# A minibinder against a helix-turn-helix domain-containing protein

The binder covered a mixed surface on its target, a helix-turn-helix domain-containing protein: helices bearing aliphatic, aromatic and polar side chains, and beside them two strands and a loop carrying positive charge.

Target sequence: MEPRFLLLSDVATELNVSDSQVYHMVRSGELPAIKIGGRGQWRVERARLEEYIAQKYAETSDWVRDNPLVDRDPE

Starting binder, 87 residues: MKKEEAEKLADELYDKGFGIIDIFMDVEDMPPDERKEIFLENFDEKIKENKEASEDEKAKAKEIVKLLVENGKLDVMLDVLEKKLSQ

A model of the two together, with the target as the first chain:
Amino acid sequence: MEPRFLLLSDVATELNVSDSQVYHMVRSGELPAIKIGGRGQWRVERARLEEYIAQKYAETSDWVRDNPLVDRDPE
Amino acid sequence: MKKEEAEKLADELYDKGFGIIDIFMDVEDMPPDERKEIFLENFDEKIKENKEASEDEKAKAKEIVKLLVENGKLDVMLDVLEKKLSQ
């Protein structure tokens, strides 16, 4: 059973990115996160992570379309 | 303990991992007095739960945190962690 809410270190592990990258994603708002509990503990809901991944798939697809491997100047 | 020595120890702690980002993010907005106690509690939990690091690596990480706290350098450590994460 997967947890509904992830630690930031769990996000780094699942995405295979650095802690610094996750920090920037959360602090910039690129990856929505919440502060919960009386002490303001940071958590990422799995649904928001899945949405983020889907968005990255879409962005990468657009980039691949716009940056084909073929020679820019075929003759 | 000099600030530079504390900074080196904090850098070493960051490189060991141990989910330090979780602890840092939880305490960065807390009052100084509460911050220290919560950091120590959460760090102890991360060490106990870690299955990847050797006992020697865990012992070294515990020693680093103990030295920083005993020398009143927890705030220096948190500044280093913020800088490392902000890169």

All structures and outcomes here were computed from predicted interfaces, and none was checked by experiment. Each round mutated the template, meaning the best design so far, and was compared with it.

## The helical face and its rim

Round 1 combined Tyr14→Lys and Glu82→Arg, and ranked worse. Tyr14, in the binder's first helix, had only grazed target Asp19 and Ser20, while Glu82, in the fifth, had no consistent partner. The variant could not be placed reliably, which such marginal contacts did not explain.

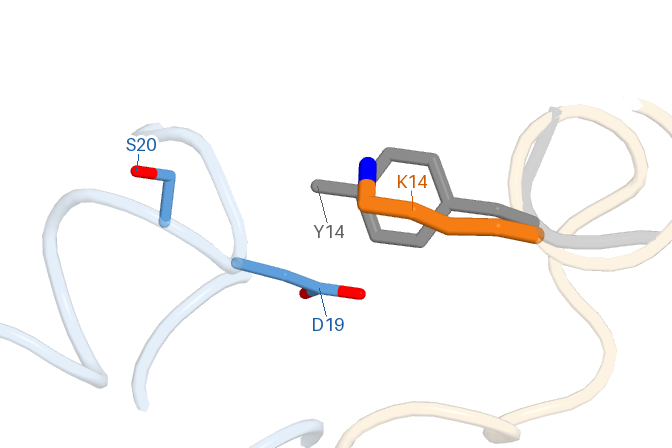
Tyr14→Lys laid onto the template's pose near target Asp19 and Ser20, with the old side chain gray, the new one orange and target residues blue. Throughout, dashed lines are the polar contacts of just the one model drawn; the description keeps to bonds found in a majority of the models.

In round 2, Asp29→Glu with Leu85→Ala ranked far worse. Asp29, in a binder loop, had formed a salt bridge with target Lys35. Leu85, in the fifth helix, had rested against target Asp19 and Tyr23, its backbone hydrogen-bonding to Ser20 and His24. No dependable pose emerged; either the longer acid or the lost hydrophobic bulk could have been responsible.

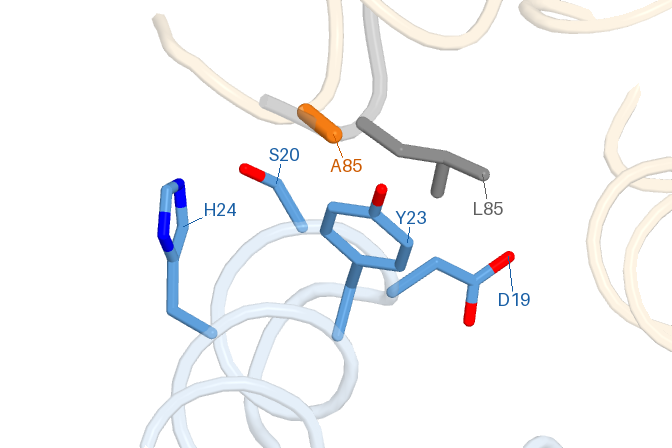
Leu85→Ala overlaid near target Asp19, Ser20, Tyr23 and His24.

Round 3 tried Leu85→His alone, which was predicted to bind much more weakly. The docking became uncertain, suggesting that a flat, polar ring could not replace leucine against target Tyr23.

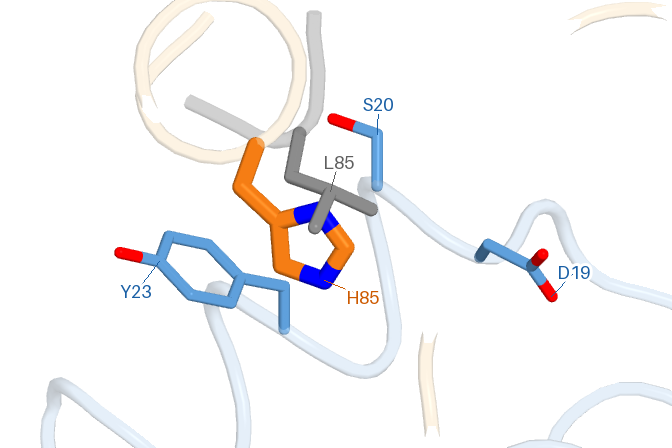
Leu85→His overlaid near target Asp19, Ser20 and Tyr23.

Gln87→Asn, in round 4, left the ranking essentially unchanged. Both amides at the binder's C-terminus only brushed target Ser20 and His24, so shortening the side chain had little to disturb. The template kept glutamine.

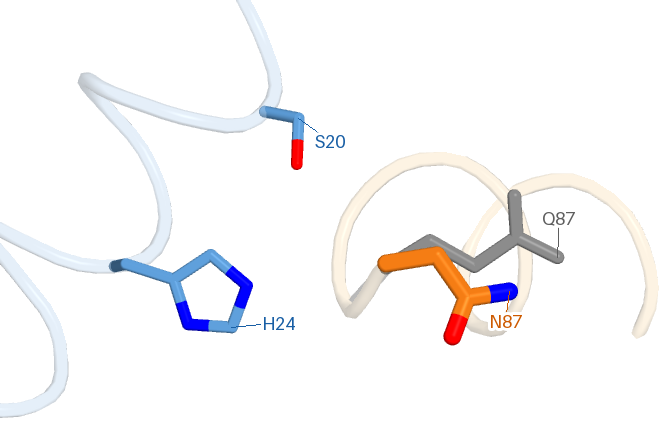
Gln87→Asn beside target Ser20 and His24.

Round 5 introduced Ile21→Asp, which was expected to reduce affinity sharply. From the binder's second helix, Ile21 had nestled among target Leu8, Ser9, Asp19, Val22 and Tyr23. The variant found no convincing pose, plausibly because it buried a charge in a partly hydrophobic site, next to another acid.

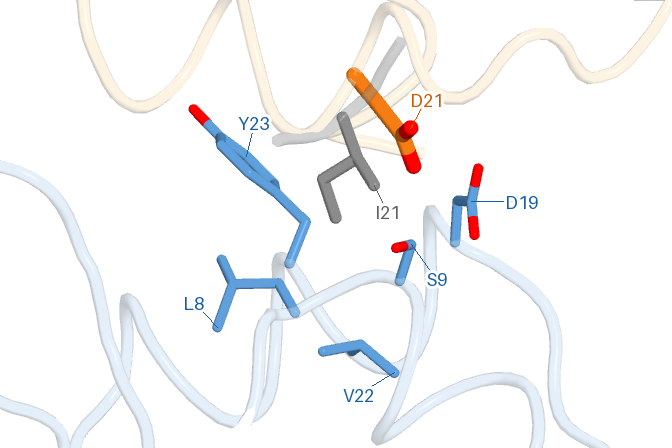
Ile21→Asp overlaid among target Leu8, Ser9, Asp19, Val22 and Tyr23.

With Glu28→Ala in round 6, the design ranked about level and was not adopted. This second-helix position exchanged a salt bridge to target Arg27 for packing against Tyr23. Binder Asp29 took over Arg27 and binder Asp26 gained a backbone hydrogen bond to target Lys35, while binder Ile21 lost touch with target Leu8, Ser9 and Val22. Gains and losses may have cancelled.

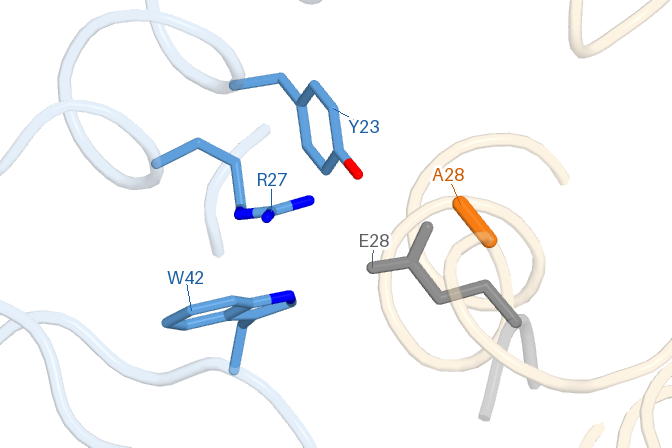
Glu28→Ala with target Tyr23, Arg27 and Trp42.

Round 7 paired Glu28→Pro with Ser86→Lys and ranked far worse, without a settled pose. Besides removing the salt bridge to target Arg27, proline may have distorted the second helix. Ser86, in the fifth, had hydrogen-bonded to target His24 through its backbone, and lysine's effect there could not be separated out.

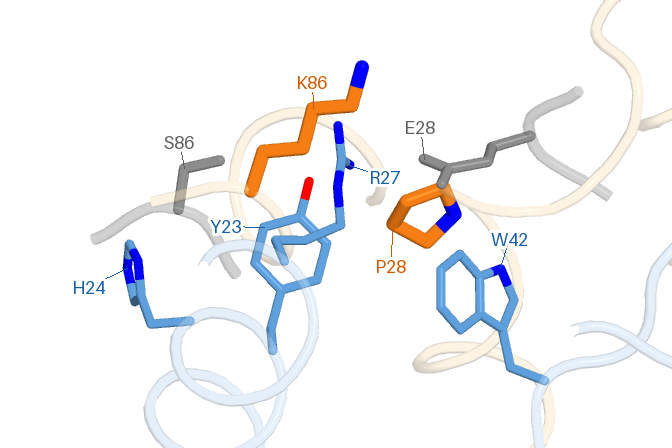
Ser86→Lys and Glu28→Pro overlaid near target Tyr23, His24, Arg27 and Trp42.

Asp22→Met and Phe24→Met, both in the second helix, made round 8 and were predicted to weaken binding greatly. Asp22 had lain against target Leu7 and Ser9, hydrogen-bonding to the Leu8 and Ser9 backbone and the Ser9 side chain; Phe24 had merely skimmed target Tyr23. Methionine cannot reproduce a carboxylate's hydrogen bonds, a likely but unisolated reason why no reliable pose remained.

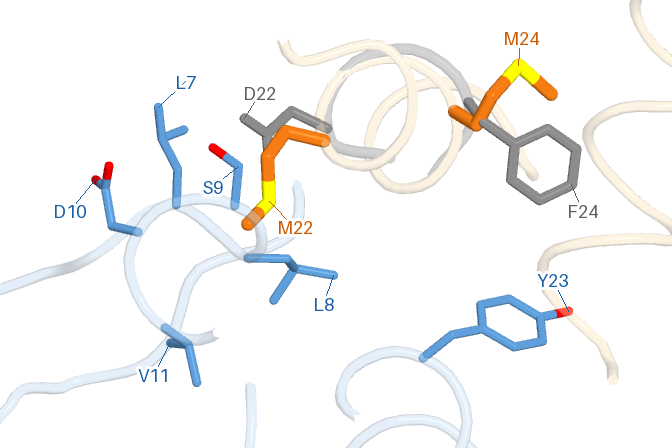
Asp22→Met and Phe24→Met overlaid near target Leu7, Leu8, Ser9 and Tyr23.

## The Arg39 loop and the helical face

In round 9, Asn42→Glu ranked better and became the template. Asparagine, in the binder's third helix, had made no lasting contact, whereas glutamate formed a salt bridge with target Arg39. Its added reach and negative charge apparently suited this basic loop.

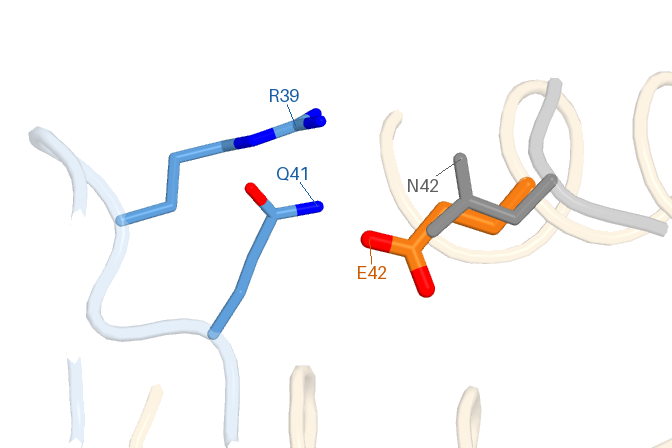
Asn42→Glu near target Arg39 and Gln41.

Round 10 brought Glu42→Ile and Leu85→Arg, together expected to reduce affinity severely. The first removed the new partner for target Arg39, and the second put a long, charged side chain where leucine had met target Tyr23. The complex was poorly defined, and the two effects could not be untangled.

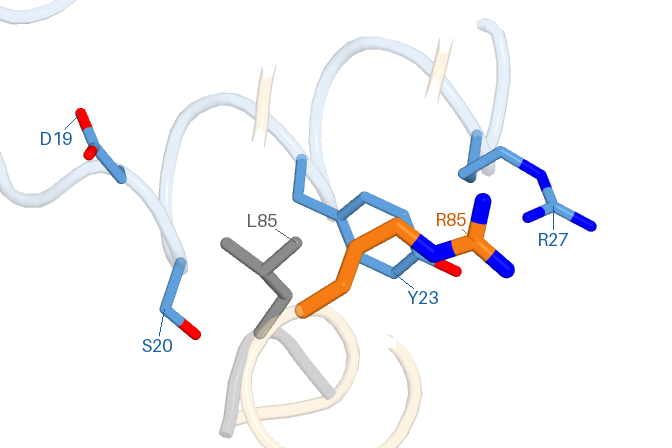
Leu85→Arg overlaid near target Asp19, Ser20, Tyr23 and Arg27.

Ile38→Ala, in round 11, was predicted to bind more tightly and was carried forward. Both residues packed against target Arg39 from the third helix, so the contacts offered no explanation. Alanine may have left the arginine more room or favored the helix.

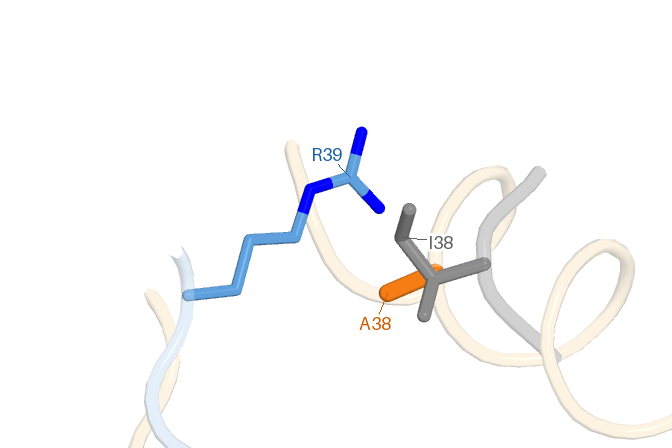
Ile38→Ala beside target Arg39.

Round 12 tested Ile21→Val, which ranked worse. Valine kept target Leu8, Ser9, Asp19 and Tyr23 but no longer reached Val22, suggesting a less completely filled site. Binder Met25 gained packing with target Arg27, and binder Glu28 a hydrogen bond to target Tyr23, without making up the difference.

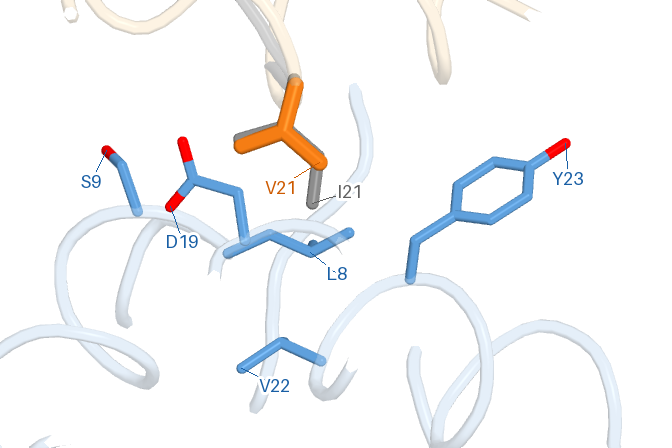
Ile21→Val among target Leu8, Ser9, Asp19, Val22 and Tyr23.

The round 13 pair, Asp26→Asn and Met30→Leu, was expected to enhance affinity and entered the template. Like aspartate, Asn26 in the second helix lay against target Gln41 and hydrogen-bonded to the Trp42 backbone. Like methionine, Leu30 in the following loop leaned on target Arg39. Binder Asp22 lost contact with target Leu7, and binder Glu28 its salt bridge to target Arg27. These contacts did not account for the gain, and neither mutation could be credited alone.

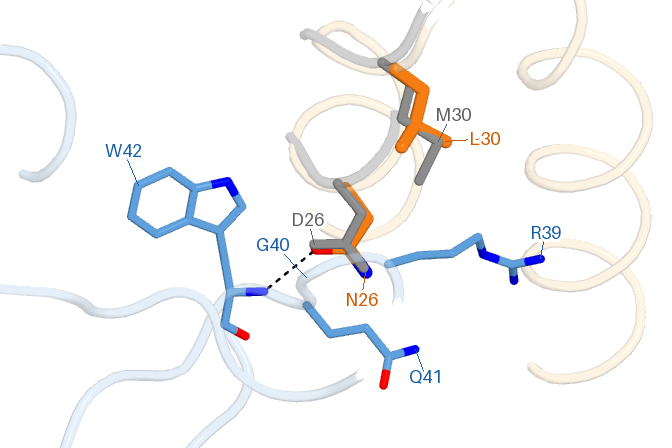
Asp26→Asn and Met30→Leu with target Arg39, Gly40, Gln41 and Trp42.

## Around target Ser9, Asp19, Tyr23 and Arg39

Round 14 combined Glu28→Asp with Leu85→Arg and ranked far worse, yielding no trustworthy pose. Since Glu28 by then hardly met target Arg27, suspicion fell mainly on the loss of leucine's packing against target Asp19 and Tyr23.

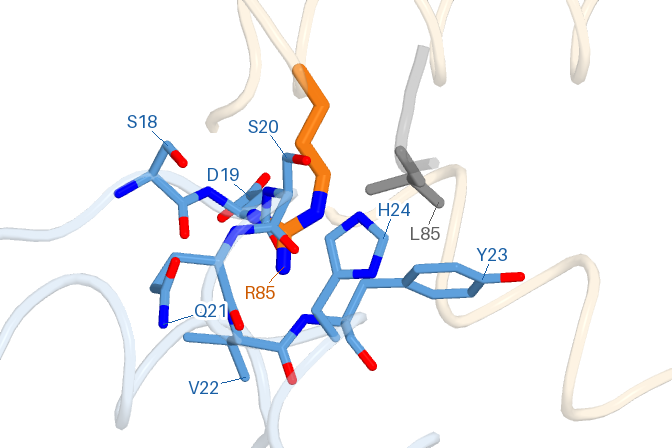
Leu85→Arg overlaid near target Asp19, Ser20, Tyr23 and His24.

Ile21→Val returned in round 15, on the updated template, and was predicted to bind far more weakly. Contact with target Val22 vanished again, although binder Asp22 gained packing with target Leu8, and binder Met25 and Glu28 engaged target Arg27. Isoleucine's extra carbon seemed to matter, though round 6 had lost the Val22 contact without a net penalty.

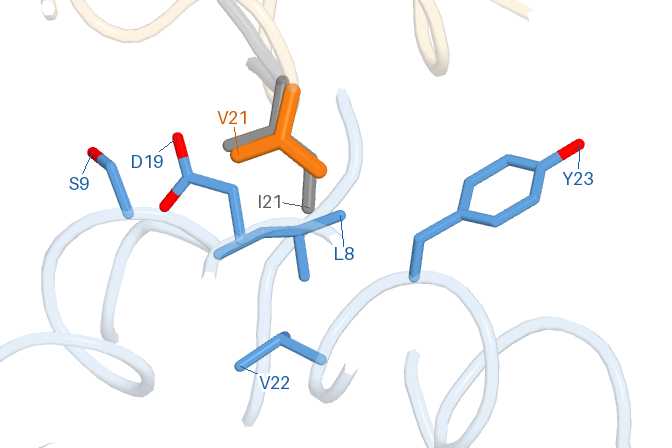
Ile21→Val with target Leu8, Ser9, Asp19, Val22 and Tyr23.

In round 16, Gly19→Ser and Ile20→Phe ranked better, and both were kept. They sat in the loop before the second helix. Glycine had only grazed target Ser9, but serine hydrogen-bonded to target Asp19, which phenylalanine also brushed where isoleucine had lacked a partner. Binder Lys46 gained a hydrogen bond to target Ser9. A hydroxyl suits a carboxylate, though its contribution was not isolated.

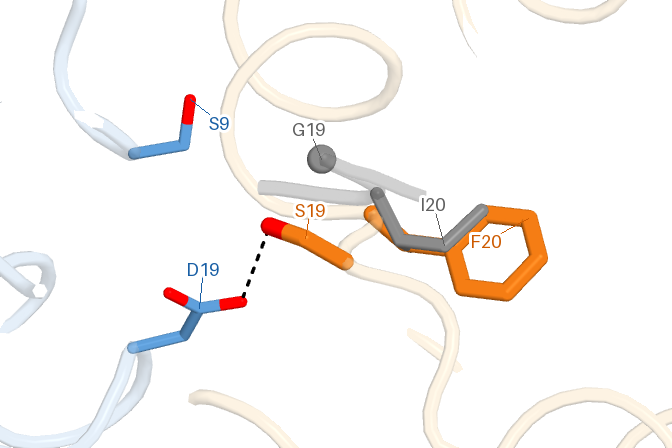
Gly19→Ser and Ile20→Phe near target Ser9 and Asp19.

Ser19→Ala with Glu42→Arg, in round 17, was expected to reduce affinity greatly. Alanine lost the hydrogen bond to target Asp19. Binder Glu42 had by then been hydrogen-bonding to target Gln41, and arginine instead brought positive charge close to target Arg39. Binder Asn26 left target Gln41 and Trp42 for the Arg39 backbone, and binder Leu30 lost its packing, although binder Glu28 regained its salt bridge. Repulsion may have unsettled this edge, compounding the missing hydroxyl.

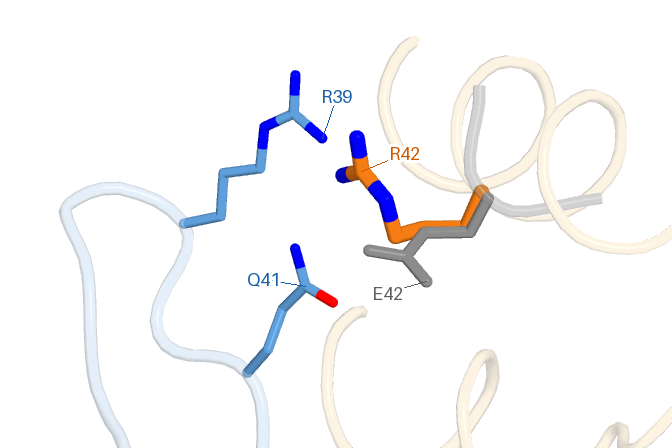
Glu42→Arg near target Arg39 and Gln41.

Round 18 joined Phe24→Met to Leu85→Phe and ranked far worse. Binder Phe24 had come to rest on target Tyr23, a contact methionine did not hold. Phe85 preserved leucine's contacts and added a backbone hydrogen bond to target His24. Binder Asp22 and Met25 gained packing, but binder Leu30 lost target Arg39 and binder Lys46 lost target Ser9. Either the missing ring or the bulkier one may have shifted the fit.

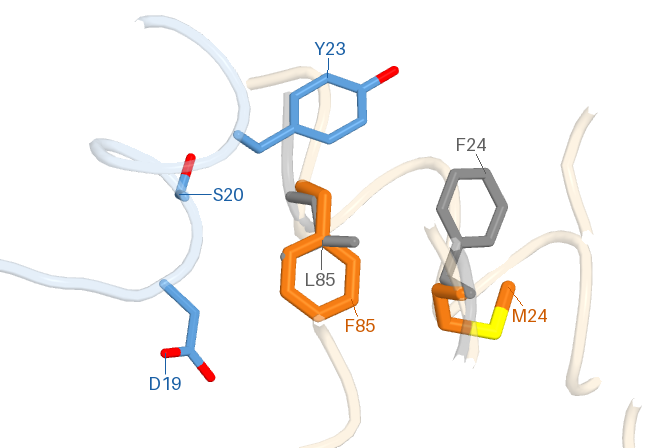
Leu85→Phe and Phe24→Met with target Asp19, Ser20 and Tyr23.

Leu85→Gln, in round 19, was predicted to bind much more weakly and had no well-defined pose. Glutamine is close to leucine in size, so its polar tip probably made a poor partner for target Tyr23.

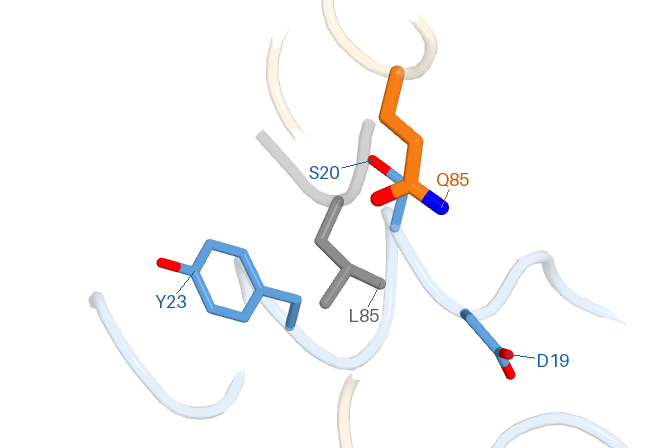
Leu85→Gln overlaid near target Asp19, Ser20 and Tyr23.

## What the target asked of a binder

The best design came from round 16 and ranked far better than the start, with a confidently predicted interface. It carried Gly19→Ser, Ile20→Phe, Asp26→Asn, Met30→Leu, Ile38→Ala and Asn42→Glu.

Final binder: MKKEEAEKLADELYDKGFSFIDIFMNVEDLPPDERKEAFLEEFDEKIKENKEASEDEKAKAKEIVKLLVENGKLDVMLDVLEKKLSQ

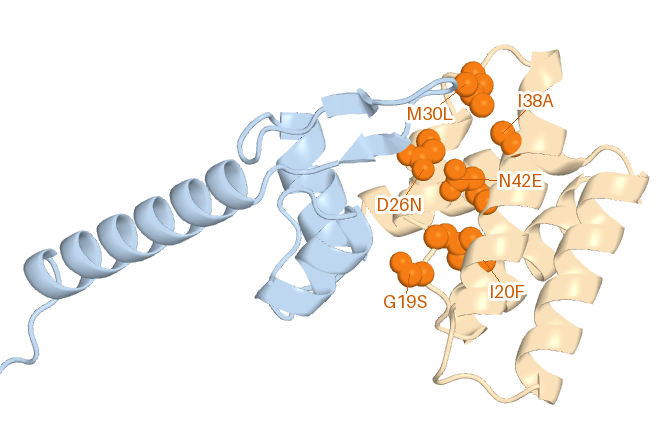
The whole final complex, with the target pale blue, the binder pale orange and side chains differing from the start as orange spheres.

On the helical face, the predictions favored aliphatic side chains of a particular size: isoleucine at binder position 21 and leucine at 85. Binder Phe24 and the unmutated Met25 completed the packing around target Tyr23, with Met25 also reaching Leu8 and Trp42.

Around that core, the favored design offered polar partners: Ser19 for target Asp19, Asp22 and Lys46 for target Ser9, Asn26 for the target Trp42 backbone, and Asp29 for target Lys35. None of these was tested alone. Near target Arg39, the predictions favored a small residue at binder position 38 and glutamate at 42. In the final model, binder Glu42 bonded to target Gln41, while binder Glu41 held the Arg39 salt bridge and Leu30 packed alongside.

The predictions argued against shrinking or charging binder position 21 and against polar residues at 85. Less certainly, because these came in pairs, they disfavored other replacements at 85, methionine at 22 or 24, proline at 28 and positive charge facing target Arg39.